Side-chain swaps in a minibinder against a cellobiose-specific IIB component

The starting design is an 84-residue helical minibinder that lays its first two helices against the IIB component of a cellobiose-specific phosphotransferase system from Bacillaceae. All structures here, and all gains and losses in binding, come from computation rather than measurement.

Target sequence: MKRILLACSAGMSTSMVVSKMKKAAETLGEEYYIYAIPEGAIEEELQAHHDEVVVIMLGPQVRFARRATEKRAAPYGIPVDVMDVRLYGTADGEKLLQKALQLAKQRQ

Starting binder: GNFLSEEEEKEARRDLLEEIKEAKEELKEEIKEVKRGEDENPRIPYMIYLAIFPEMAKHVETEELMKEMKEFEELLEEYRKLLQ

Computed backbone of the complex, before any changes:
């Protein structure tokens, strides 16, 4: 199953964003495992599941990690981006899913 | 833990500097949208940029990074005043 990996700060929940993105994926009739982990856990997650992860979406609060995450994901061809502040803040799951899938299609 | 070489640390600091500058430019653009009345819910982006600040500040260790973070903080104060 293809994975859409969201990453957030250690003390923050993105459960509303995940829930809304899952609902959007169900409407499209596509199977994605959509989930969130702390930013510090990305390295281990890639070691375990890089062959299933199709995109990494960083929460705006962890944008400081964007370039390091890109470097760690690059050997696997996994694109990385920071979620738009307005889309994240309104939990716009449909638009966030659309951006994630657009990035996944552009992978190296 | 991970032990970074001196070169890797310099690269990480440059990467952080670029992210702070990008976040700062995004915040400037949001402030302009708020001033023009183009943002229906300006408190939402404000709260997120407010949360971004301390997360980036944890990694600031040079005068150049401190200068950029001070400018970011000043933009947050400007934004806050617009919401009053």
């Amino acid at each position: 199953m293809k994975r859409i990996l969201l990453a957030c700060s250690a003390g923050m929940s993105t459960s509303m964003v995940v829930s809304k993105m899952k609902k959007a994926a169900e409407t499209l009739g596509e199977e994605y495992y959509i989930y969130a982990i702390p930013e510090g856990a990305i390295e281990e997650e890639l070691q375990a599941h890089h062959d299933e992860v199709v995109v990494i979406m960083l929460g705006p609060q962890v944008r400081f990690a964007r370039r390091a995450t890109e470097k760690r994901a690059a050997p696997y061809g996994i694109p990385v981006d920071v979620m738009d502040v307005r889309l994240y803040g309104t939990a716009d799951g449909e638009k966030l899913l659309q951006k994630a899938l657009q990035l996944a299609k552009q992978r190296q | 833990g991970n032990f970074l070489s001196e070169e890797e640390e310099k690269e990480a600091r440059r990467d952080l500097l670029e992210e702070i500058k990008e976040a700062k430019e995004e915040l400037k653009e949001e402030i302009k949208e708020v001033k023009r009345g183009e943002d229906e819910n300006p408190r939402i982006p404000y709260m997120i940029y407010l949360a971004i600040f301390p997360e980036m500040a944890k990694h600031v260790e040079t005068e150049e990074l401190m200068k950029e973070m001070k400018e970011f903080e000043e933009l947050l104060e400007e934004y806050r005043k617009l919401l009053q």

The binder's first helix presents a row of acids to basic residues on the target. Its Glu11 and Asp15 form salt bridges with Lys71, while Glu19, Glu22 and Glu26 engage the cluster of Arg63, Arg66 and Arg67. Further along, the binder's Glu30, Glu33 and loop residue Asp39 converge on the target's Arg86. The second helix is more hydrophobic, setting Ile44, Ile48, Tyr49 and Ile52 against the target's Pro60, Val85 and Gly89, with Glu55 and His59 beside the target's Phe64. Each round makes swaps in the binder and is compared with the reference, the best design up to that point.

The first round, R13Q/M56F, is predicted to boost binding greatly and becomes the reference. Position 13 has no stable target contact with either side chain. On the second helix, Met56 only grazes the target's Arg63 and Phe64, whereas Phe56 rests against both. The binder's Ile52 also gains contact with Arg63, although its Glu19 leaves Phe64. A rigid aromatic ring suits both another ring and the flat face of an arginine, making Phe56 the likelier contributor.

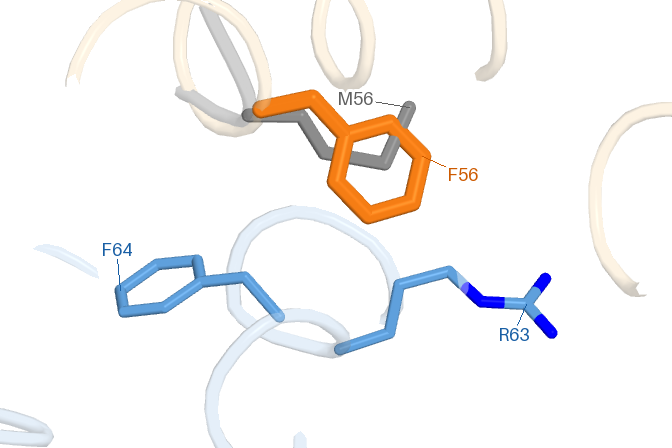
M56F beside the target's Arg63 and Phe64, with the old side chain gray, the new one orange and target residues blue. The close-ups each come from a single predicted structure, whose polar contacts are dashed; a bond that most other predictions lack is treated as absent in the text.

D39E/P45V is predicted to diminish binding sharply. The lengthened loop acid still touches the target's Arg86 but loses its salt bridge, and Val45 leans on that arginine where proline only brushed it. The binder's Leu16 and His59 lose the target's Phe64, and Ile52 loses Arg63. New contacts near Arg86 apparently fail to repay these losses.

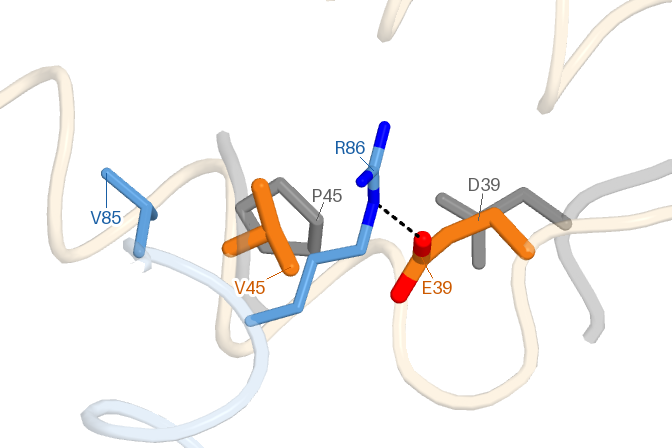
P45V and D39E with the target's Val85 and Arg86.

With E18G/Y49F, the prediction is diminished binding. Glycine removes a salt bridge that Glu18 makes with the target's Arg67 in the reference, while Phe49 meets the target's Val85 just as tyrosine does. The lost charge pair and glycine's poor helix propensity offer the readier explanation.

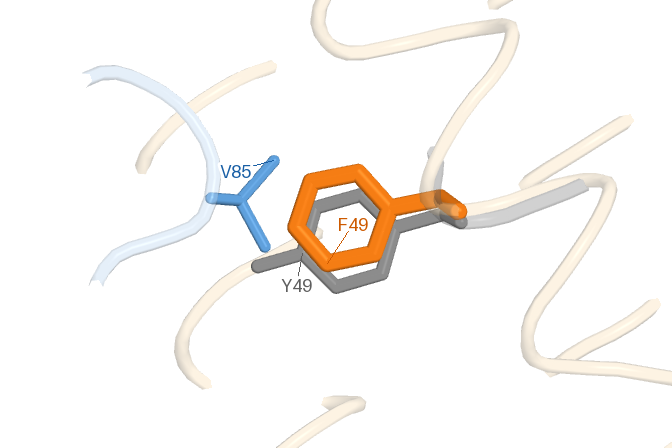
Y49F next to the target's Val85.

The next pair, E33L/F56M, is also predicted to diminish binding. Leu33 cannot keep the salt bridge to the target's Arg86, and the restored Met56 has no lasting hold on Arg63 or Phe64. The result agrees with a useful ring at position 56, though the missing acid could also account for it.

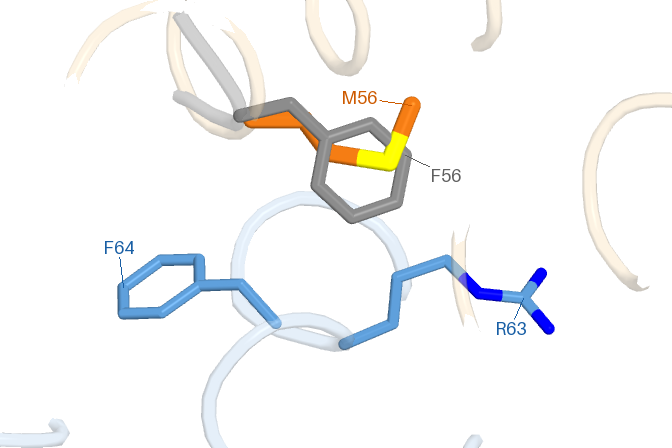
F56M near the target's Arg63 and Phe64.

E18G/A23I diminishes predicted binding. The bridge to the target's Arg67 again disappears. Ile23 touches the target's Arg63 as alanine does, but the binder's Ile52 loses that arginine, perhaps through crowding by the branched side chain. The binder's Pro45 gains contact with Arg86 without rescuing the pair.

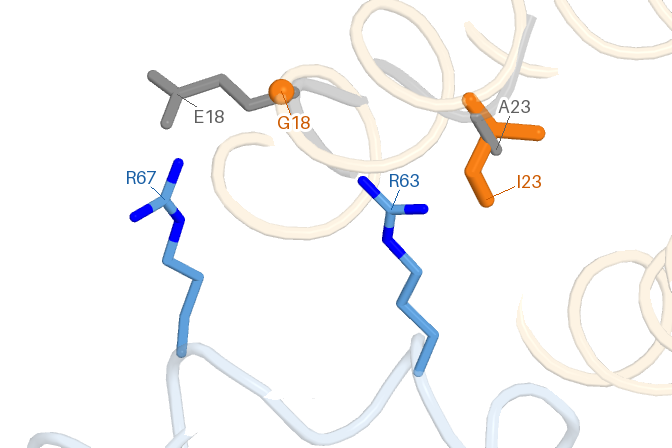
A23I and E18G with the target's Arg63 and Arg67.

For D15E/D39W, binding is predicted to diminish greatly. Glu15 preserves the aspartate's contact with the target's Arg67 and its bridge to Lys71. Trp39 lies against the target's Arg86 but offers no charge, and the binder's Ile52 parts from Arg63. A large ring seems a poor substitute for the loop's acid.

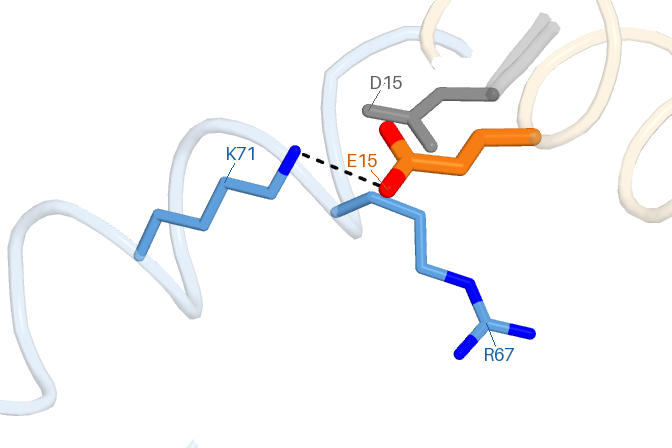
D15E facing the target's Arg67 and Lys71.

E19D/D39A is predicted to diminish binding severely. In the reference, Glu19 lies along the target's Arg63 and Arg66 and pairs with both; the shorter aspartate only skims Arg63 and Phe64. Ala39 gives up Arg86, and the binder's Leu16, Ala23 and Ile52 lose contacts too. Position 19 probably needs reach as well as charge.

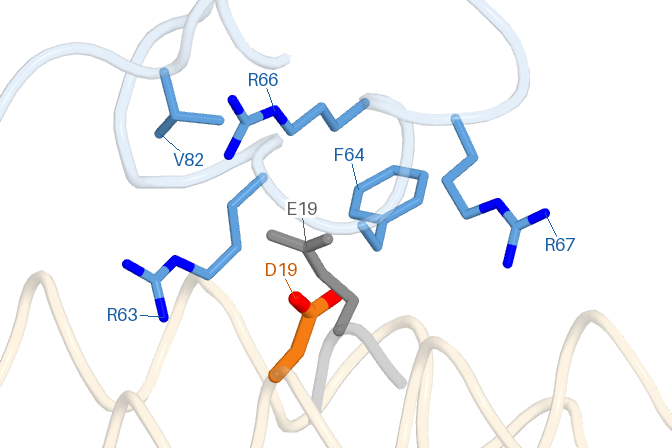
E19D among the target's Arg63, Phe64, Arg66 and Arg67.

Combining D15E/F56L greatly diminishes predicted binding. Glu15 again keeps its partners, while Leu56 reaches the target's Phe64 but not Arg63, which the binder's Ile52 also loses. Leucine may be too small to span both residues. However, both rounds containing Glu15 fare badly, so that swap cannot be assumed harmless.

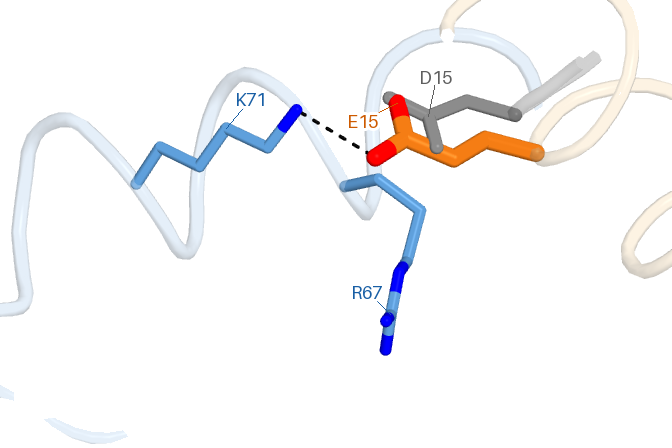
D15E alongside the target's Arg67 and Lys71.

The round with E11L/E55F is predicted to diminish binding drastically. In the reference, Glu11 bridges to the target's Lys71 and Glu55 lies against Gln61 and Phe64. The variant cannot be placed reliably, so its contacts are unknown, but shedding acids opposite a basic surface is a plausible cost.

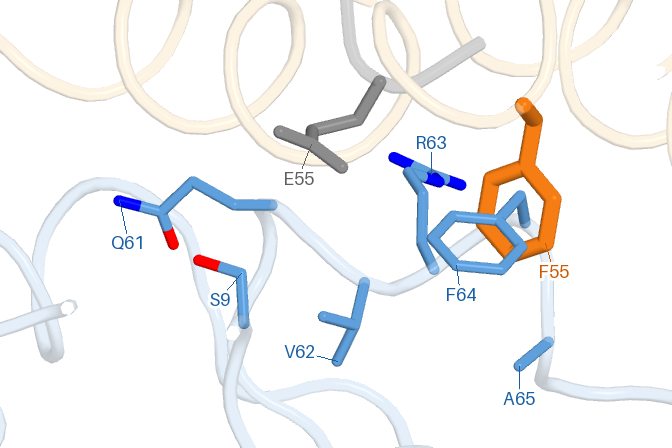
E55F, with the variant laid onto the earlier design's pose, near the target's Gln61, Arg63 and Phe64.

E11Y/I48K is likewise predicted to diminish binding greatly. Tyr11 trades the bridge to the target's Lys71 for a hydrogen bond to the target's Glu39 and contact with its Phe64, Ala65 and Ala68. Lys48 keeps the target's Val85 and Tyr88 but loses Pro60. The changed partners suggest a shifted binder, and lysine brings a charge into a largely nonpolar patch.

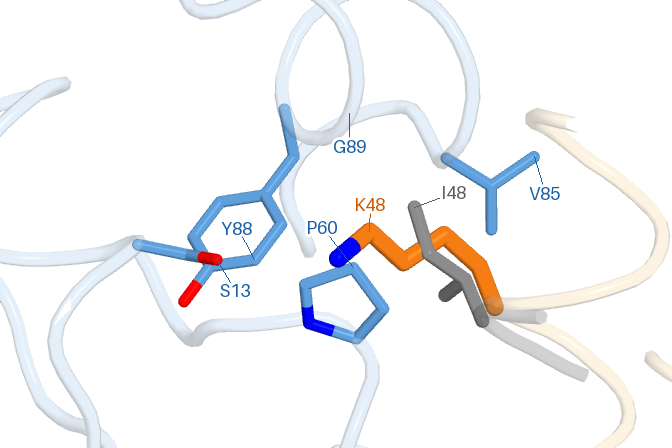
I48K with the target's Pro60, Val85 and Tyr88.

Under E19K/E30Y, predicted binding diminishes steeply. The swaps remove the acids that pair with the target's Arg63 and Arg66 and with its Arg86, respectively. No dependable binding arrangement emerges, though lysine would be expected to repel the arginine cluster.

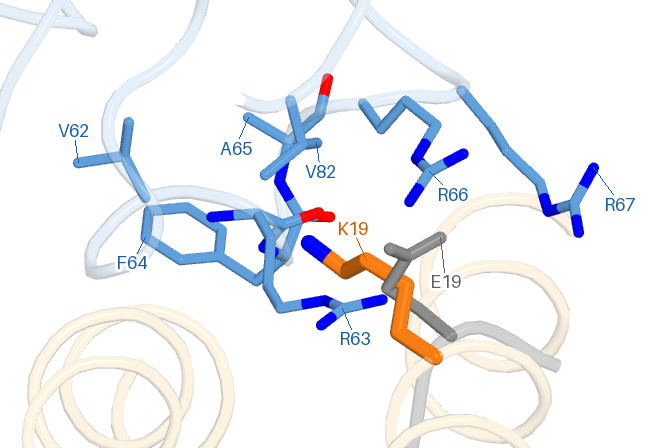
E19K, with the variant laid onto the earlier design's pose, amid the target's Arg63, Arg66 and Arg67.

D39Y/H59M is predicted to diminish binding heavily and also leaves the binder's placement uncertain. It replaces the loop acid paired with the target's Arg86 and the histidine resting on Phe64. Either loss could matter, and there are no trustworthy new contacts to distinguish them.

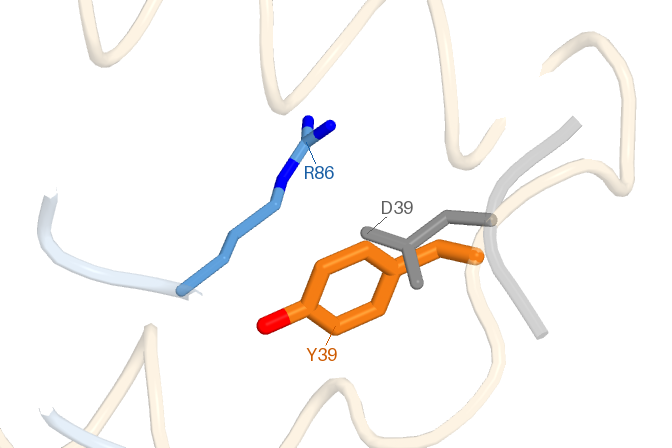
D39Y and the target's Arg86.

N2G/E19L greatly diminishes binding in the prediction. Position 2 makes no persistent target contact before or after. Leu19 fits against the target's Phe64, Arg66 and Arg67, but the bridges to Arg63 and Arg66 are gone. Nonpolar contact apparently cannot replace charge pairing here.

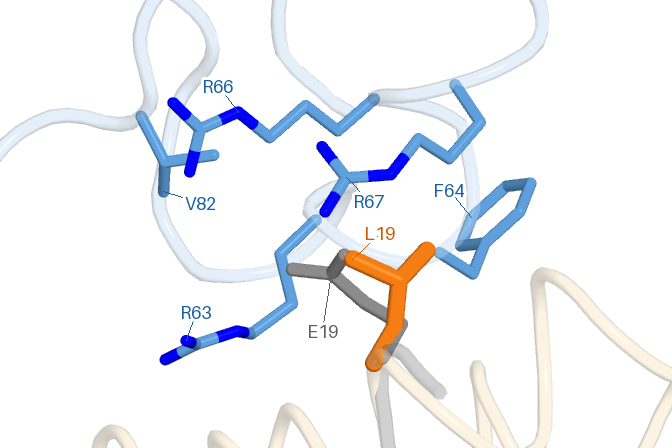
E19L against the target's Phe64, Arg66 and Arg67, with Arg63 nearby.

The swaps E11P/E18D are predicted to diminish binding by a wide margin. They alter the acids paired with the target's Lys71 and Arg67, and the variant finds no reliable position on the target. Proline removes a charge and may distort the first helix, while aspartate has less reach and favors helices less than glutamate.

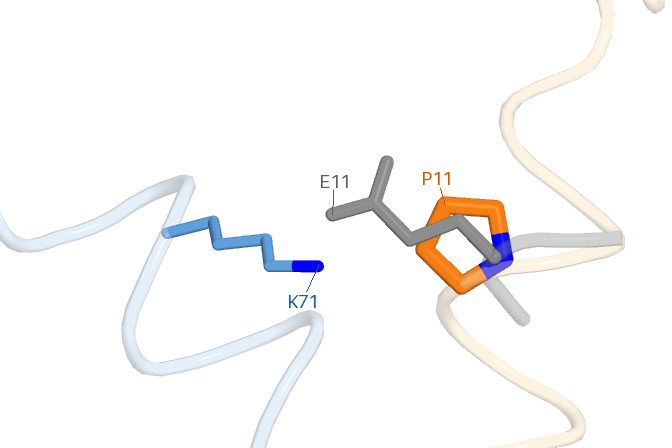
E11P, with the variant laid onto the earlier design's pose, near the target's Lys71.

H59R/M66R is predicted to boost binding, and both swaps enter the reference. Arg59 lies against the target's Phe64, as histidine does, while the binder's position 66, on its third helix, makes no stable target contact with either residue. Arginine's long chain and positive tip may suit the aromatic ring better, but the contacts alone do not explain the gain.

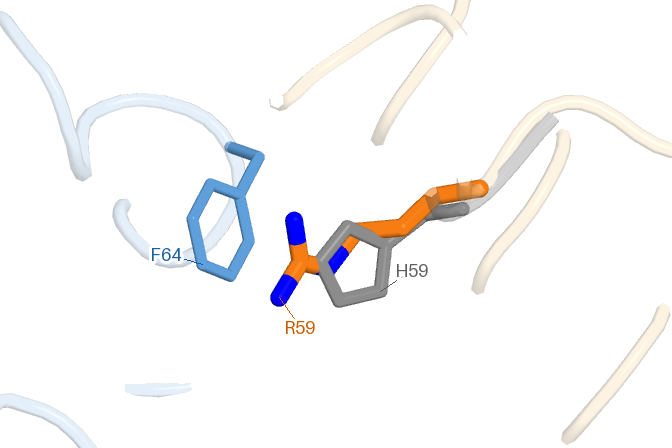
H59R beside the target's Phe64.

Against this new reference, E55Q/R59H is predicted to diminish binding greatly. Gln55 stays on the target's Phe64, but the restored His59 no longer holds it. Neutralizing Glu55 also makes the binder less negative opposite a basic surface, which may add to the cost.

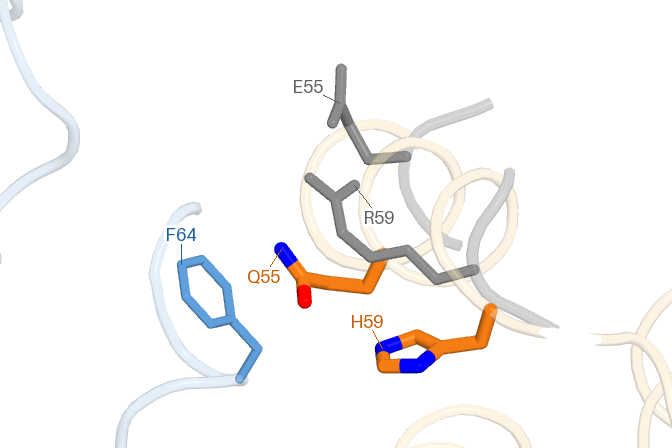
E55Q and R59H near the target's Phe64, with the old binder laid onto the new pose.

D39E/R59H diminishes predicted binding. Here Glu39 retains the salt bridge to the target's Arg86, and His59 keeps contact with Phe64. With the partners unchanged, any explanation must lie in finer geometry or elsewhere.

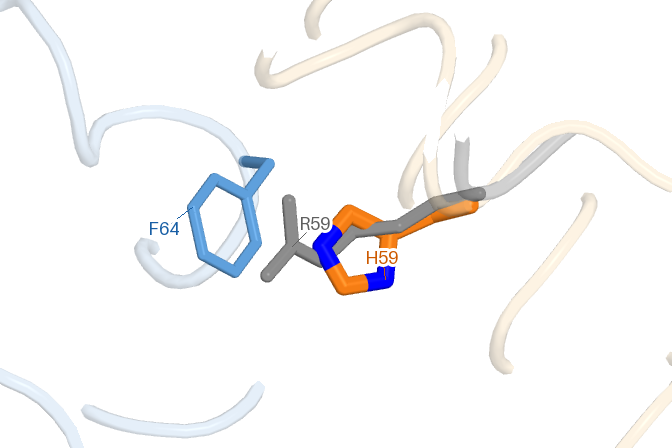
R59H next to the target's Phe64.

For L16H/D39E, the prediction is greatly diminished binding. His16 still touches the target's Phe64 and Glu39 still bridges to Arg86, so the contacts show no clear cause. A polar histidine may cover the ring less favorably than leucine, and the longer acid may suit the loop less well.

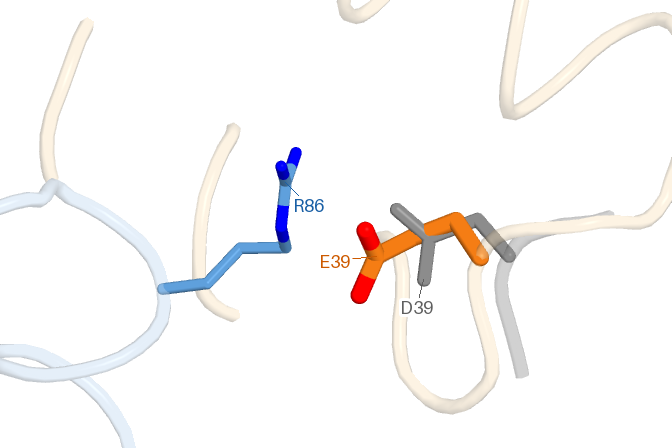
D39E with the target's Arg86.

P45V/R59H is predicted to diminish binding. Val45 settles against the target's Val85, which proline only brushes, and His59 remains on Phe64. The added contact brings no net benefit. Every return to histidine fares worse, which supports Arg59, although each comes with another swap.

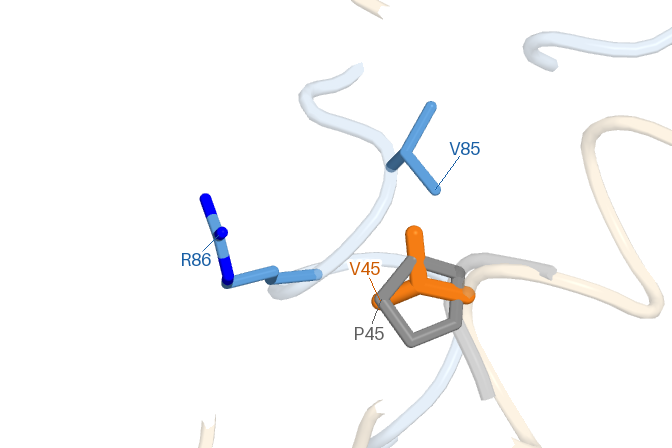
P45V near the target's Val85 and Arg86.

The best design overall carries R13Q/M56F/H59R/M66R. It is predicted to bind far better than the starting design, and its interface is modelled with confidence.

Final binder: GNFLSEEEEKEAQRDLLEEIKEAKEELKEEIKEVKRGEDENPRIPYMIYLAIFPEFAKRVETEELRKEMKEFEELLEEYRKLLQ

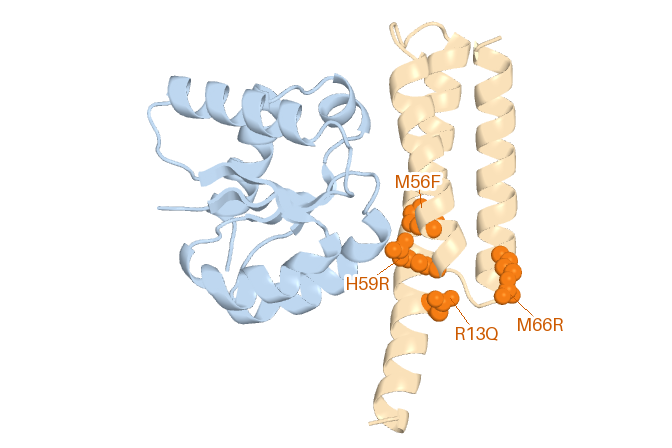
The whole final complex, with the target pale blue, the binder pale orange and side chains that differ from the start as orange spheres.

Because the swaps come in pairs, the preferences of single positions remain inferences. The predictions favor a binder that answers the target's basic residues with acids of suitable length: Glu11 and Asp15 for Lys71; Glu19, Glu22 and Glu26 for the cluster of Arg63, Arg66 and Arg67; and Glu30, Glu33 and Asp39 for Arg86. Glu18 also appears worth keeping. The evidence is most consistent for the binder's Glu19 and Asp39, where every replacement tried, even the other acid, accompanies weaker predicted binding.

Beside these charges, the predictions favor close cover of the target's nonpolar surface. The binder's Ile44, Ile48, Tyr49 and Ile52 lie over Gly89, Val85 and Pro60, while its Leu16, Glu55, Phe56 and Arg59 surround Phe64. An aromatic ring at position 56, spanning the target's Arg63 and Phe64, is preferred, as are arginine at 59 and a small residue at 23. The changes to avoid are trading acids for hydrophobic or basic side chains, putting a charge at position 48, and introducing glycine or proline along the first helix's binding face.